Nanobody substitutions against a Clostridium WXG100 protein

The binder covers a helical surface of a WXG100 family type VII secretion target from Clostridium, where lysines and acidic residues surround a strip of hydrophobic side chains. The binder is a nanobody (VHH), and numbering runs sequentially along each chain, not by an antibody scheme.

Target sequence: MWGEEGTIKFDYDSVQKAYTTMHKIYDEAAKVLEKLVQDSKNAEEKMKGQYRGAYSDKSEDIFKELKKSIENINKLSKKVEETSKDFLKQDMILADLYGKSE

Starting nanobody: QVQLVESGGGLVQAGDSLRLSCAASGRTSSLDVVAWFRQAPGKEREFVAAIRTKTGSTYYADSVRGRFTISKDNAKNTVNLRMNSLKSEDTAIYYCAADLQFREDTVSDPEEYFYWGQGTQVTVSS

The predicted pose of the binder on its target:
Amino acid sequence: MWGEEGTIKFDYDSVQKAYTTMHKIYDEAAKVLEKLVQDSKNAEEKMKGQYRGAYSDKSEDIFKELKKSIENINKLSKKVEETSKDFLKQDMILADLYGKSE
Amino acid sequence: QVQLVESGGGLVQAGDSLRLSCAASGRTSSLDVVAWFRQAPGKEREFVAAIRTKTGSTYYADSVRGRFTISKDNAKNTVNLRMNSLKSEDTAIYYCAADLQFREDTVSDPEEYFYWGQGTQVTVSS
């Protein structure tokens, strides 16, 4: 449900949809990474000698960077979720205090 | 999606034993290594032990070698950490971690692990 125009209300529903979508994107990216790593291992097993070693070193670096990028999506999603819930908690505290003022 | 759930933490006395379990679910066949890390308040995450899922080879931090044993149960998709002769310095949150690639030279580096559990508290009182 949308908040009314002119309220101080943070749009918690839209933010929740956003971080939920980020969680889904993270999971799909993790699935792709898993397949890429497996396909890379299969390709490496068919290589020989110096080419195998060079491939292993390069692919290791690439996958490490991919893991970092995918984990950044997860971290952002959790940060947005945490921040949204903190704002809701503060709004509830302030609403309670304001409602008791004389 | 791969999920890791730790269990078995608690409050124990120095000298006691405790068994932690890490239950893995989802796309677990892609996991090549499972490890335990721990983090005490105000400290960085520290490597404890690891097991290579395909070979069963085990790796230990020097601080726990001879006291802790990591093992796997393939039927239950669990990795267990048996902790004997516990000391107050073993007090920490213990995390299960797993990765798609095993590398012996970076097995102790938490940045090399893609999947993480939420952790389980172990408190050792004197």
């Amino acid at each position: 449900m949308w908040g009314e125009e002119g309220t101080i209300k943070f749009d918690y529903d839209s933010v929740q949809k956003a971080y939920t979508t980020m969680h889904k994107i993270y999971d799909e990216a993790a699935k792709v990474l898993e397949k890429l790593v497996q396909d890379s291992k299969n390709a490496e097993e068919k290589m020989k000698g110096q080419y195998r070693g060079a491939y292993s070193d390069k692919s290791e670096d690439i996958f490490k960077e991919l893991k970092k990028s995918i984990e950044n999506i997860n971290k952002l999603s959790k940060k947005v979720e945490e921040t949204s819930k903190d704002f809701l908690k503060q709004d509830m505290i302030l609403a309670d205090l304001y409602g008791k003022s004389e | 999606q791969v999920q890791l759930v730790e269990s078995g933490g608690g409050l124990v006395q120095a000298g006691d034993s405790l068994r932690l379990s890490c239950a893995a679910s989802g796309r677990t066949s892609s996991l090549d290594v499972v490890a335990w890390f721990r983090q005490a308040p105000g400290k960085e995450r520290e490597f404890v032990a690891a097991i290579r899922t395909k070979t069963g080879s085990t790796y230990y931090a020097d601080s726990v070698r001879g006291r802790f044993t990591i093992s796997k149960d393939n039927a239950k998709n669990t990795v267990n950490l048996r902790m004997n002769s516990l000391k107050s310095e073993d007090t920490a949150i213990y995390y299960c971690a797993a990765d798609l690639q095993f590398r012996e030279d970076t097995v102790s580096d938490p940045e090399e692990y893609f999947y993480w559990g939420q952790g389980t508290q172990v408190t050792v009182s004197s």

All structures and binding effects here are computed rather than measured. Each variant is made from, and compared with, the best design so far, called the template.

1. Q: What verdict would you give R27N, in CDR1? A: Favourable; predicted binding goes up, and this becomes the template. The arginine forms salt bridges with target D27 and E34 but also lies against the like-charged K31. Asparagine keeps only the contact with E34, now a hydrogen bond. Relief of repulsion may outweigh the lost bridges in this pose.

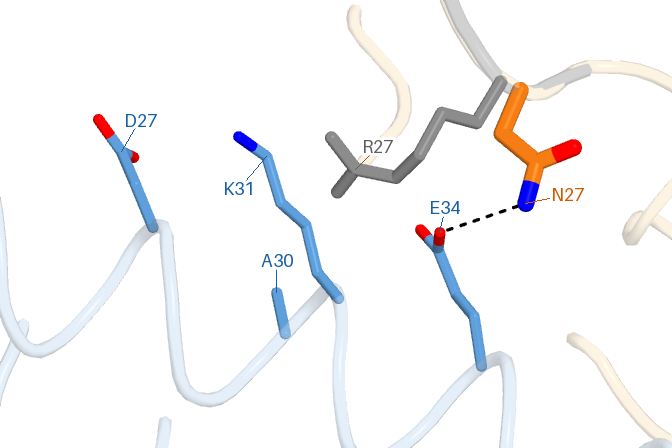
R27N beside target D27, A30, K31 and E34, with the old side chain gray, the new one orange and target residues blue. The close-ups each come from a single predicted structure, whose polar contacts are dashed; some don't hold up in repeat predictions, and the text doesn't count them.

2. Q: How do R103K and Y115D, both in CDR3, alter recognition of the target? A: Predicted recognition worsens sharply, and the template stands. Binder R103 rests against target E60, and binder Y115 hydrogen-bonds to target E34. The variant cannot be placed reliably. Aspartate could repel E34, and lysine lacks arginine's flat guanidinium group, but the effects are not separated.

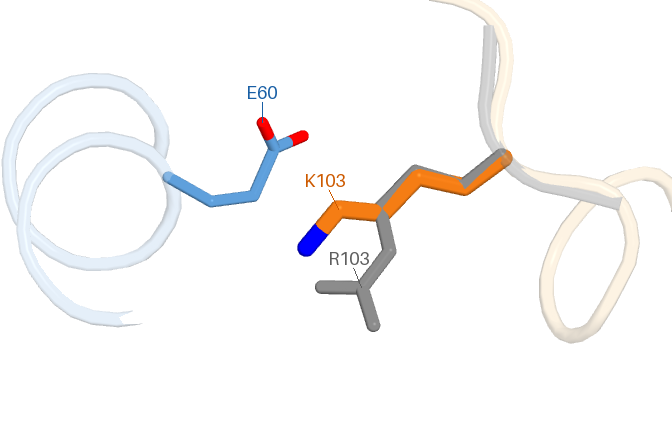
R103K near target E60, with the variant laid onto the earlier pose.

3. Q: Is the CDR3 pair L100D and R103H an improvement or a regression? A: A large predicted regression, so neither is kept. Binder L100 nestles against target L33, E34 and V37, with a backbone hydrogen bond to K41. No dependable pose emerges. A carboxylate probably suits this greasy patch beside E34 poorly, though histidine may also fall short of target E60.

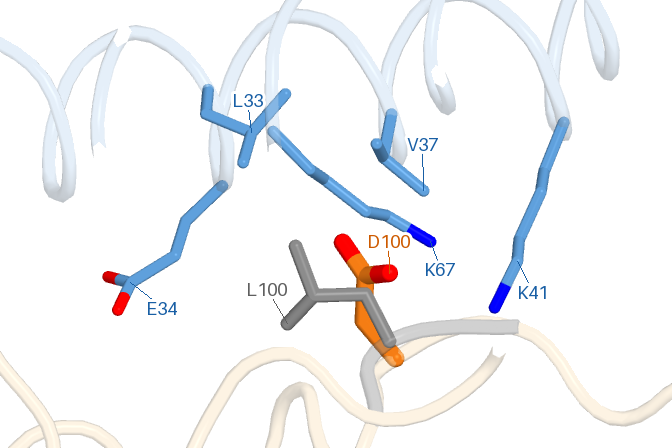
L100D on the earlier pose, with target L33, E34, V37, K41 and K67.

4. Q: With L100N alone, does the binder hold onto the target as well as before? A: No, it is predicted to hold far less well, and leucine stays. The binding pose becomes uncertain. Asparagine is close to leucine in size and uncharged, which suggests that target L33 and V37 need a nonpolar partner.

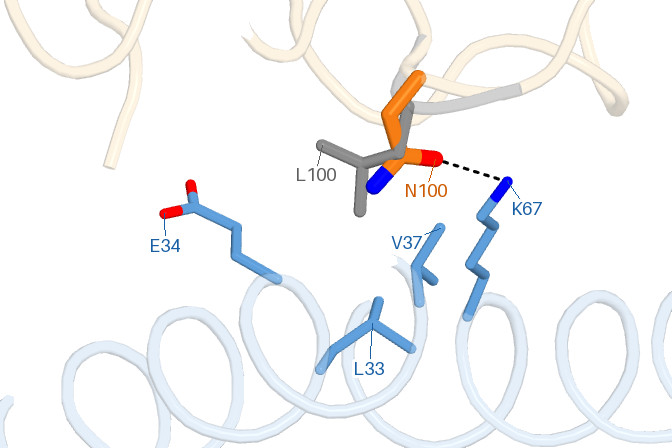
L100N with target L33, E34, V37 and K67.

5. Q: What is your verdict on D32N, in CDR1? A: Strongly unfavourable; predicted binding drops, and the template is unchanged. Binder D32 forms a salt bridge with target K41, whereas the variant has no trustworthy pose. Asparagine preserves the shape but removes the charge, so the charge appears to matter.

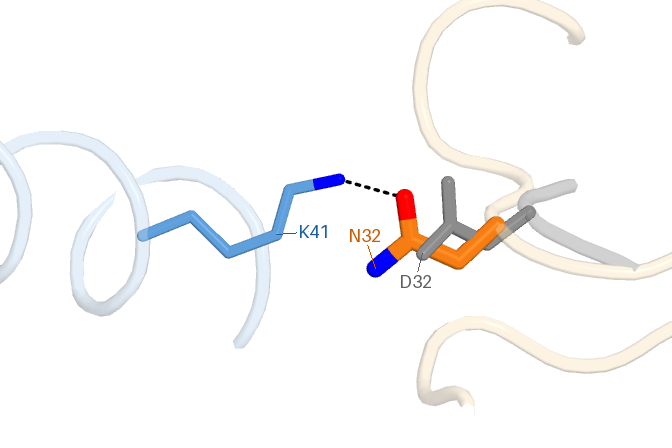
D32N beside target K41.

6. Q: How do the CDR3 substitutions D99Y and Y115G affect recognition? A: It is predicted to be much poorer, and both are dropped. Binder D99 pairs with target K67, and binder Y115 hydrogen-bonds to target E34. Neither replacement can supply the same chemistry, and the variant's placement is unresolved. Either loss could be responsible.

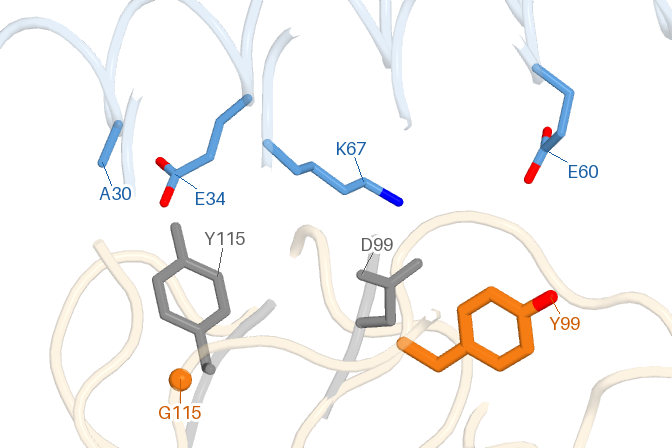
Y115G and D99Y on the earlier pose, with target A30, E34, E60 and K67.

7. Q: Are L100W and E112W, in CDR3, an improvement or a regression? A: A large predicted improvement, giving a new template. W100 retains leucine's contacts with target L33, E34 and V37 and reaches K67, though the backbone bond to K41 is absent. W112 trades a salt bridge with target K64 for packing against E60, F63 and K64, plus a backbone hydrogen bond to K67.

   The pose shifts: binder S30 gains a hydrogen bond to target E34, and binder R103 bonds to S56. Binder Y115 loses its bond to E34, while binder N27 and F114 lose some packing. The broad rings probably bury more nonpolar surface, including the stems of charged side chains, but neither earns the credit alone.

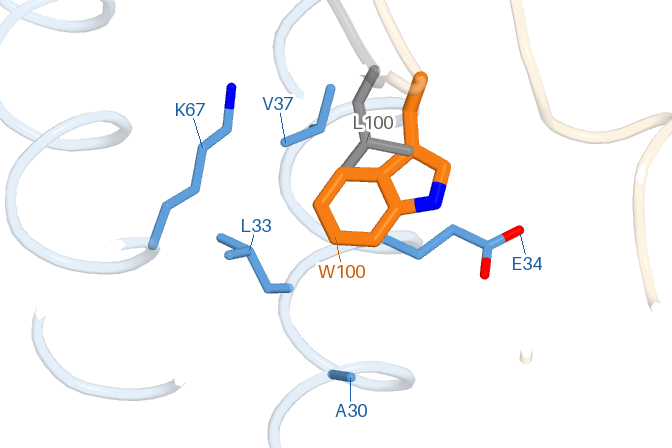
L100W with target A30, L33, E34, V37 and K67.

8. Q: With S30T in CDR1 and R103Y and F114L in CDR3, does the binder hold on as well? A: No, its predicted hold is far weaker, and the template remains. Binder S30 bonds to target E34, R103 engages target S56 and E60, and F114 lies against target Y26, A30, K67 and I70. With all three replaced, no convincing pose is found, and the cause cannot be narrowed down from this variant.

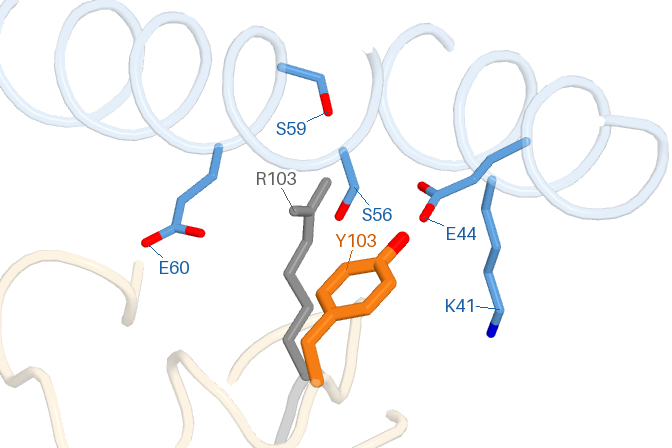
R103Y on the earlier pose, with target K41, E44, S56, S59 and E60.

9. Q: What verdict would you give R103Y by itself? A: Very unfavourable; predicted binding falls, so arginine stays. Tyrosine leans on target E60 and K64 but loses arginine's salt bridge with E60 and its hydrogen bonds to the side chain and backbone of S56. In the shifted pose, binder D105 replaces D109 as the partner of target K64, and binder T106 and W112 leave E60. Packing seems a poor replacement for arginine's polar contacts.

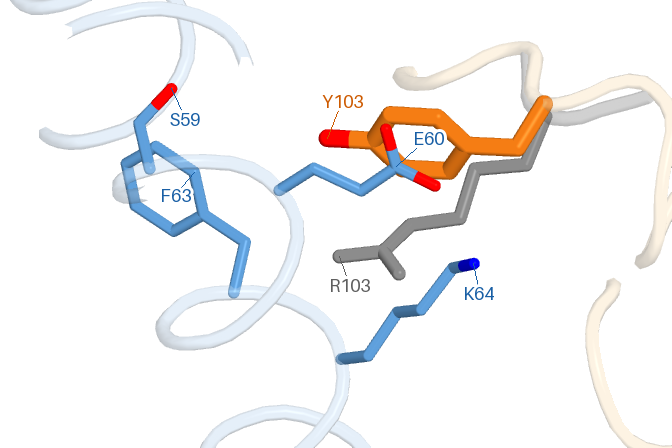
R103Y with target S59, E60, F63 and K64, the old binder laid onto the new pose.

10. Q: How do W100Y, R103L and F114Q, all in CDR3, alter recognition? A: Predicted recognition worsens greatly, and none is carried forward. The pose is left in doubt. Tyrosine offers target L33 and V37 a smaller ring, leucine's side chain cannot hydrogen-bond to S56, and glutamine puts a polar group by A30 and I70. Any of these might contribute.

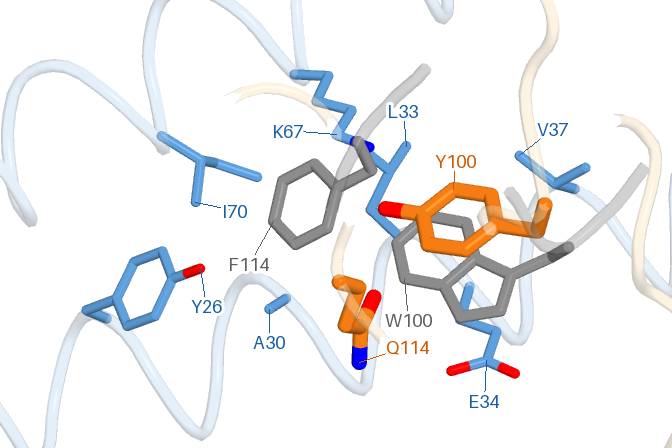
W100Y and F114Q with target Y26, A30, L33, E34, V37, K67 and I70.

11. Q: Is D32E in CDR1 with D109L in CDR3 an improvement or a regression? A: A severe predicted regression; the template is retained. The binder's aspartates pair with target K41 and K64, respectively, and the variant cannot be positioned with confidence. Glutamate keeps the charge but lengthens the reach, while leucine removes the charge, so this does not show that glutamate alone fails.

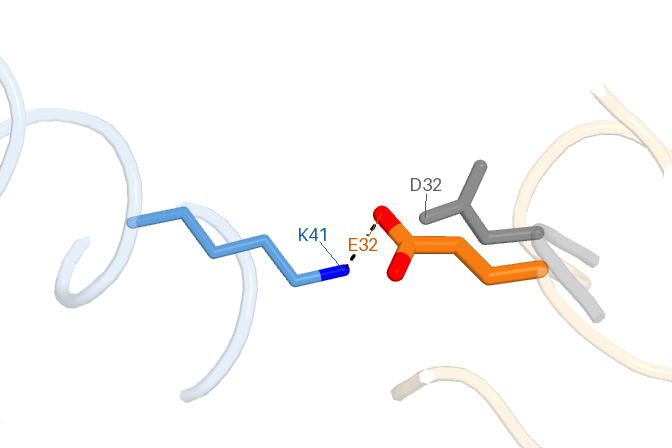
D32E beside target K41.

12. Q: Does the CDR3 variant F114W hold on as well as the template? A: No, it is predicted to hold less well, and phenylalanine stays. Tryptophan keeps the contacts with target Y26, A30, K67 and I70 and adds L33, while binder E111 gains a salt bridge with target K68. These contacts do not explain the decline.

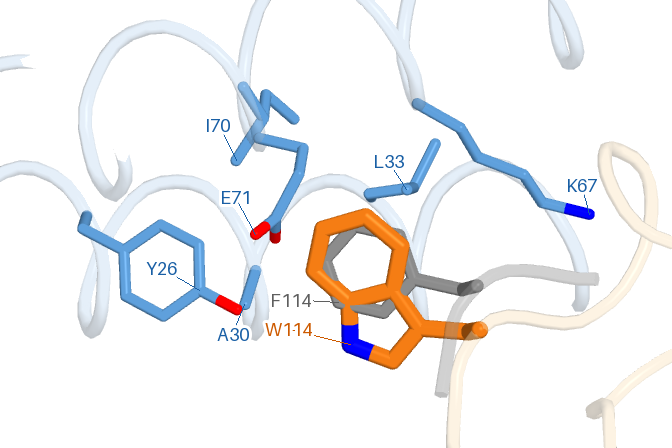
F114W with target Y26, A30, L33, K67, I70 and E71.

13. Q: What is your verdict on N27R and S30N in CDR1 with T55G in CDR2? A: Favourable; predicted binding rises, and all three enter the template. The restored R27 lies against target K31 and forms a salt bridge with E34. N30 keeps serine's hydrogen bond to E34 and extends to Q38. Position 55 has no steady target contact either way, and binder Q101 leaves target V37. Arginine may suit the pose adopted with the tryptophans, but no substitution is isolated.

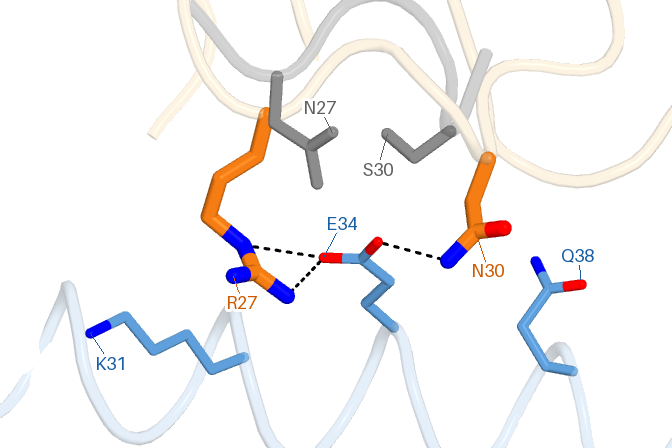
S30N and N27R with target K31, E34 and Q38.

14. Q: How does D32W in CDR1, with R103H and D109S in CDR3, change recognition? A: It is predicted to deteriorate markedly, so the template stands. W32 touches target K41 without the salt bridge, H103 meets target E60 and K64 but loses the bonds to S56, and S109 gives up the bridge to K64. The pose moves, and binder R27 loses its bridge to target E34. The new contacts elsewhere apparently cannot offset these polar losses.

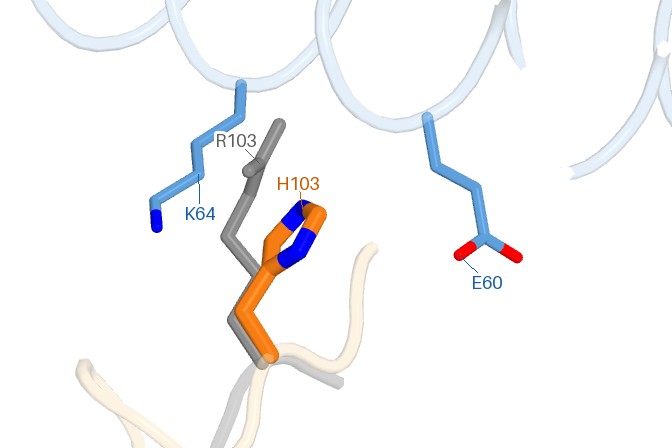
R103H with target E60 and K64, the old binder laid onto the new pose.

15. Q: Is E111W, in CDR3, an improvement or a regression? A: A large predicted regression, and glutamate stays. Binder E111 only grazes target K64, yet the variant has no reliable pose. So slight a contact does not explain the result; the charge or the loop's shape may matter.

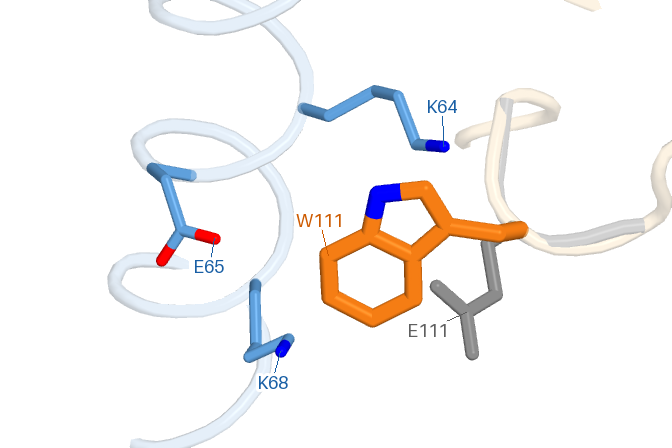
E111W on the earlier pose, with target K64, E65 and K68.

16. Q: With R103Y and W112Y in CDR3, does the binder hold on as well as before? A: No, its predicted hold is much weaker, and neither is kept. Y103 again loses the bonds to target S56, and Y112 contacts target K64 and K67 but leaves E60 and F63. As the pose shifts, binder D109 loses its bridge to K64. R103Y is already damaging alone, so the share of W112Y is unknown.

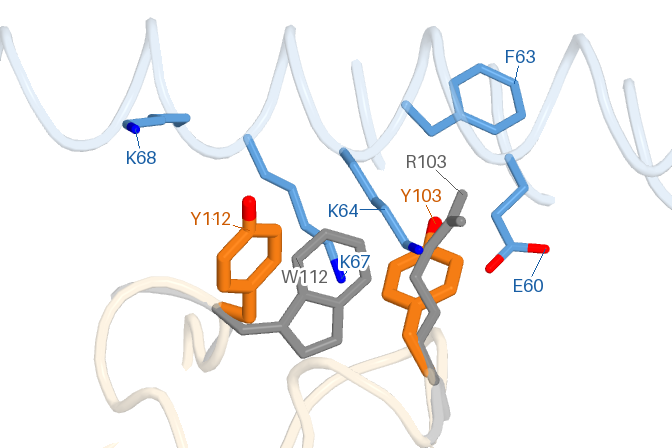
R103Y and W112Y with target E60, F63, K64, K67 and K68, the old binder laid onto the new pose.

The best design overall is variant 13, which differs from the start by S30N, T55G, L100W and E112W. It is predicted to bind far better, with a confidently modelled interface.

Final nanobody: QVQLVESGGGLVQAGDSLRLSCAASGRTSNLDVVAWFRQAPGKEREFVAAIRTKGGSTYYADSVRGRFTISKDNAKNTVNLRMNSLKSEDTAIYYCAADWQFREDTVSDPEWYFYWGQGTQVTVSS

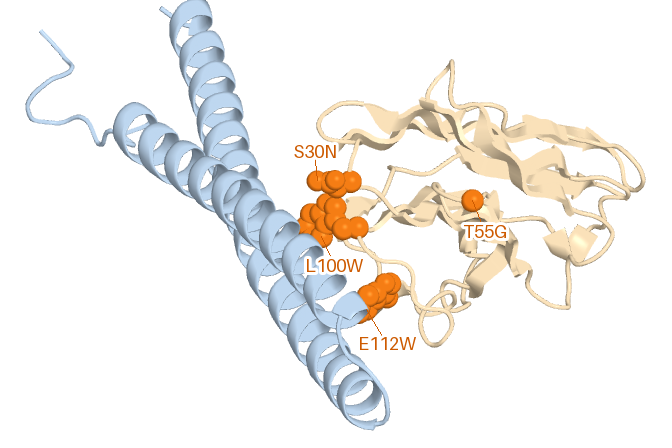
The final complex, with the target pale blue, the binder pale orange and side chains that differ from the start as orange spheres.

For this target, the predictions favour large nonpolar side chains in CDR3: tryptophan at binder position 100 over target L33 and V37, tryptophan at 112 by F63, and phenylalanine at 114 against Y26, A30 and I70. Around them, they favour aspartates at binder positions 32, 99 and 109, facing target K41, K67 and K64, though only position 32 is tested alone. Binder R103 suits target S56 and E60, and hydrogen-bond donors at binder positions 27 and 30 suit target E34.

The predictions argue against small polar residues at binder position 100, neutralising D32 or replacing R103. Extra bulk is no general remedy, since tryptophan lowers predicted binding at both 111 and 114.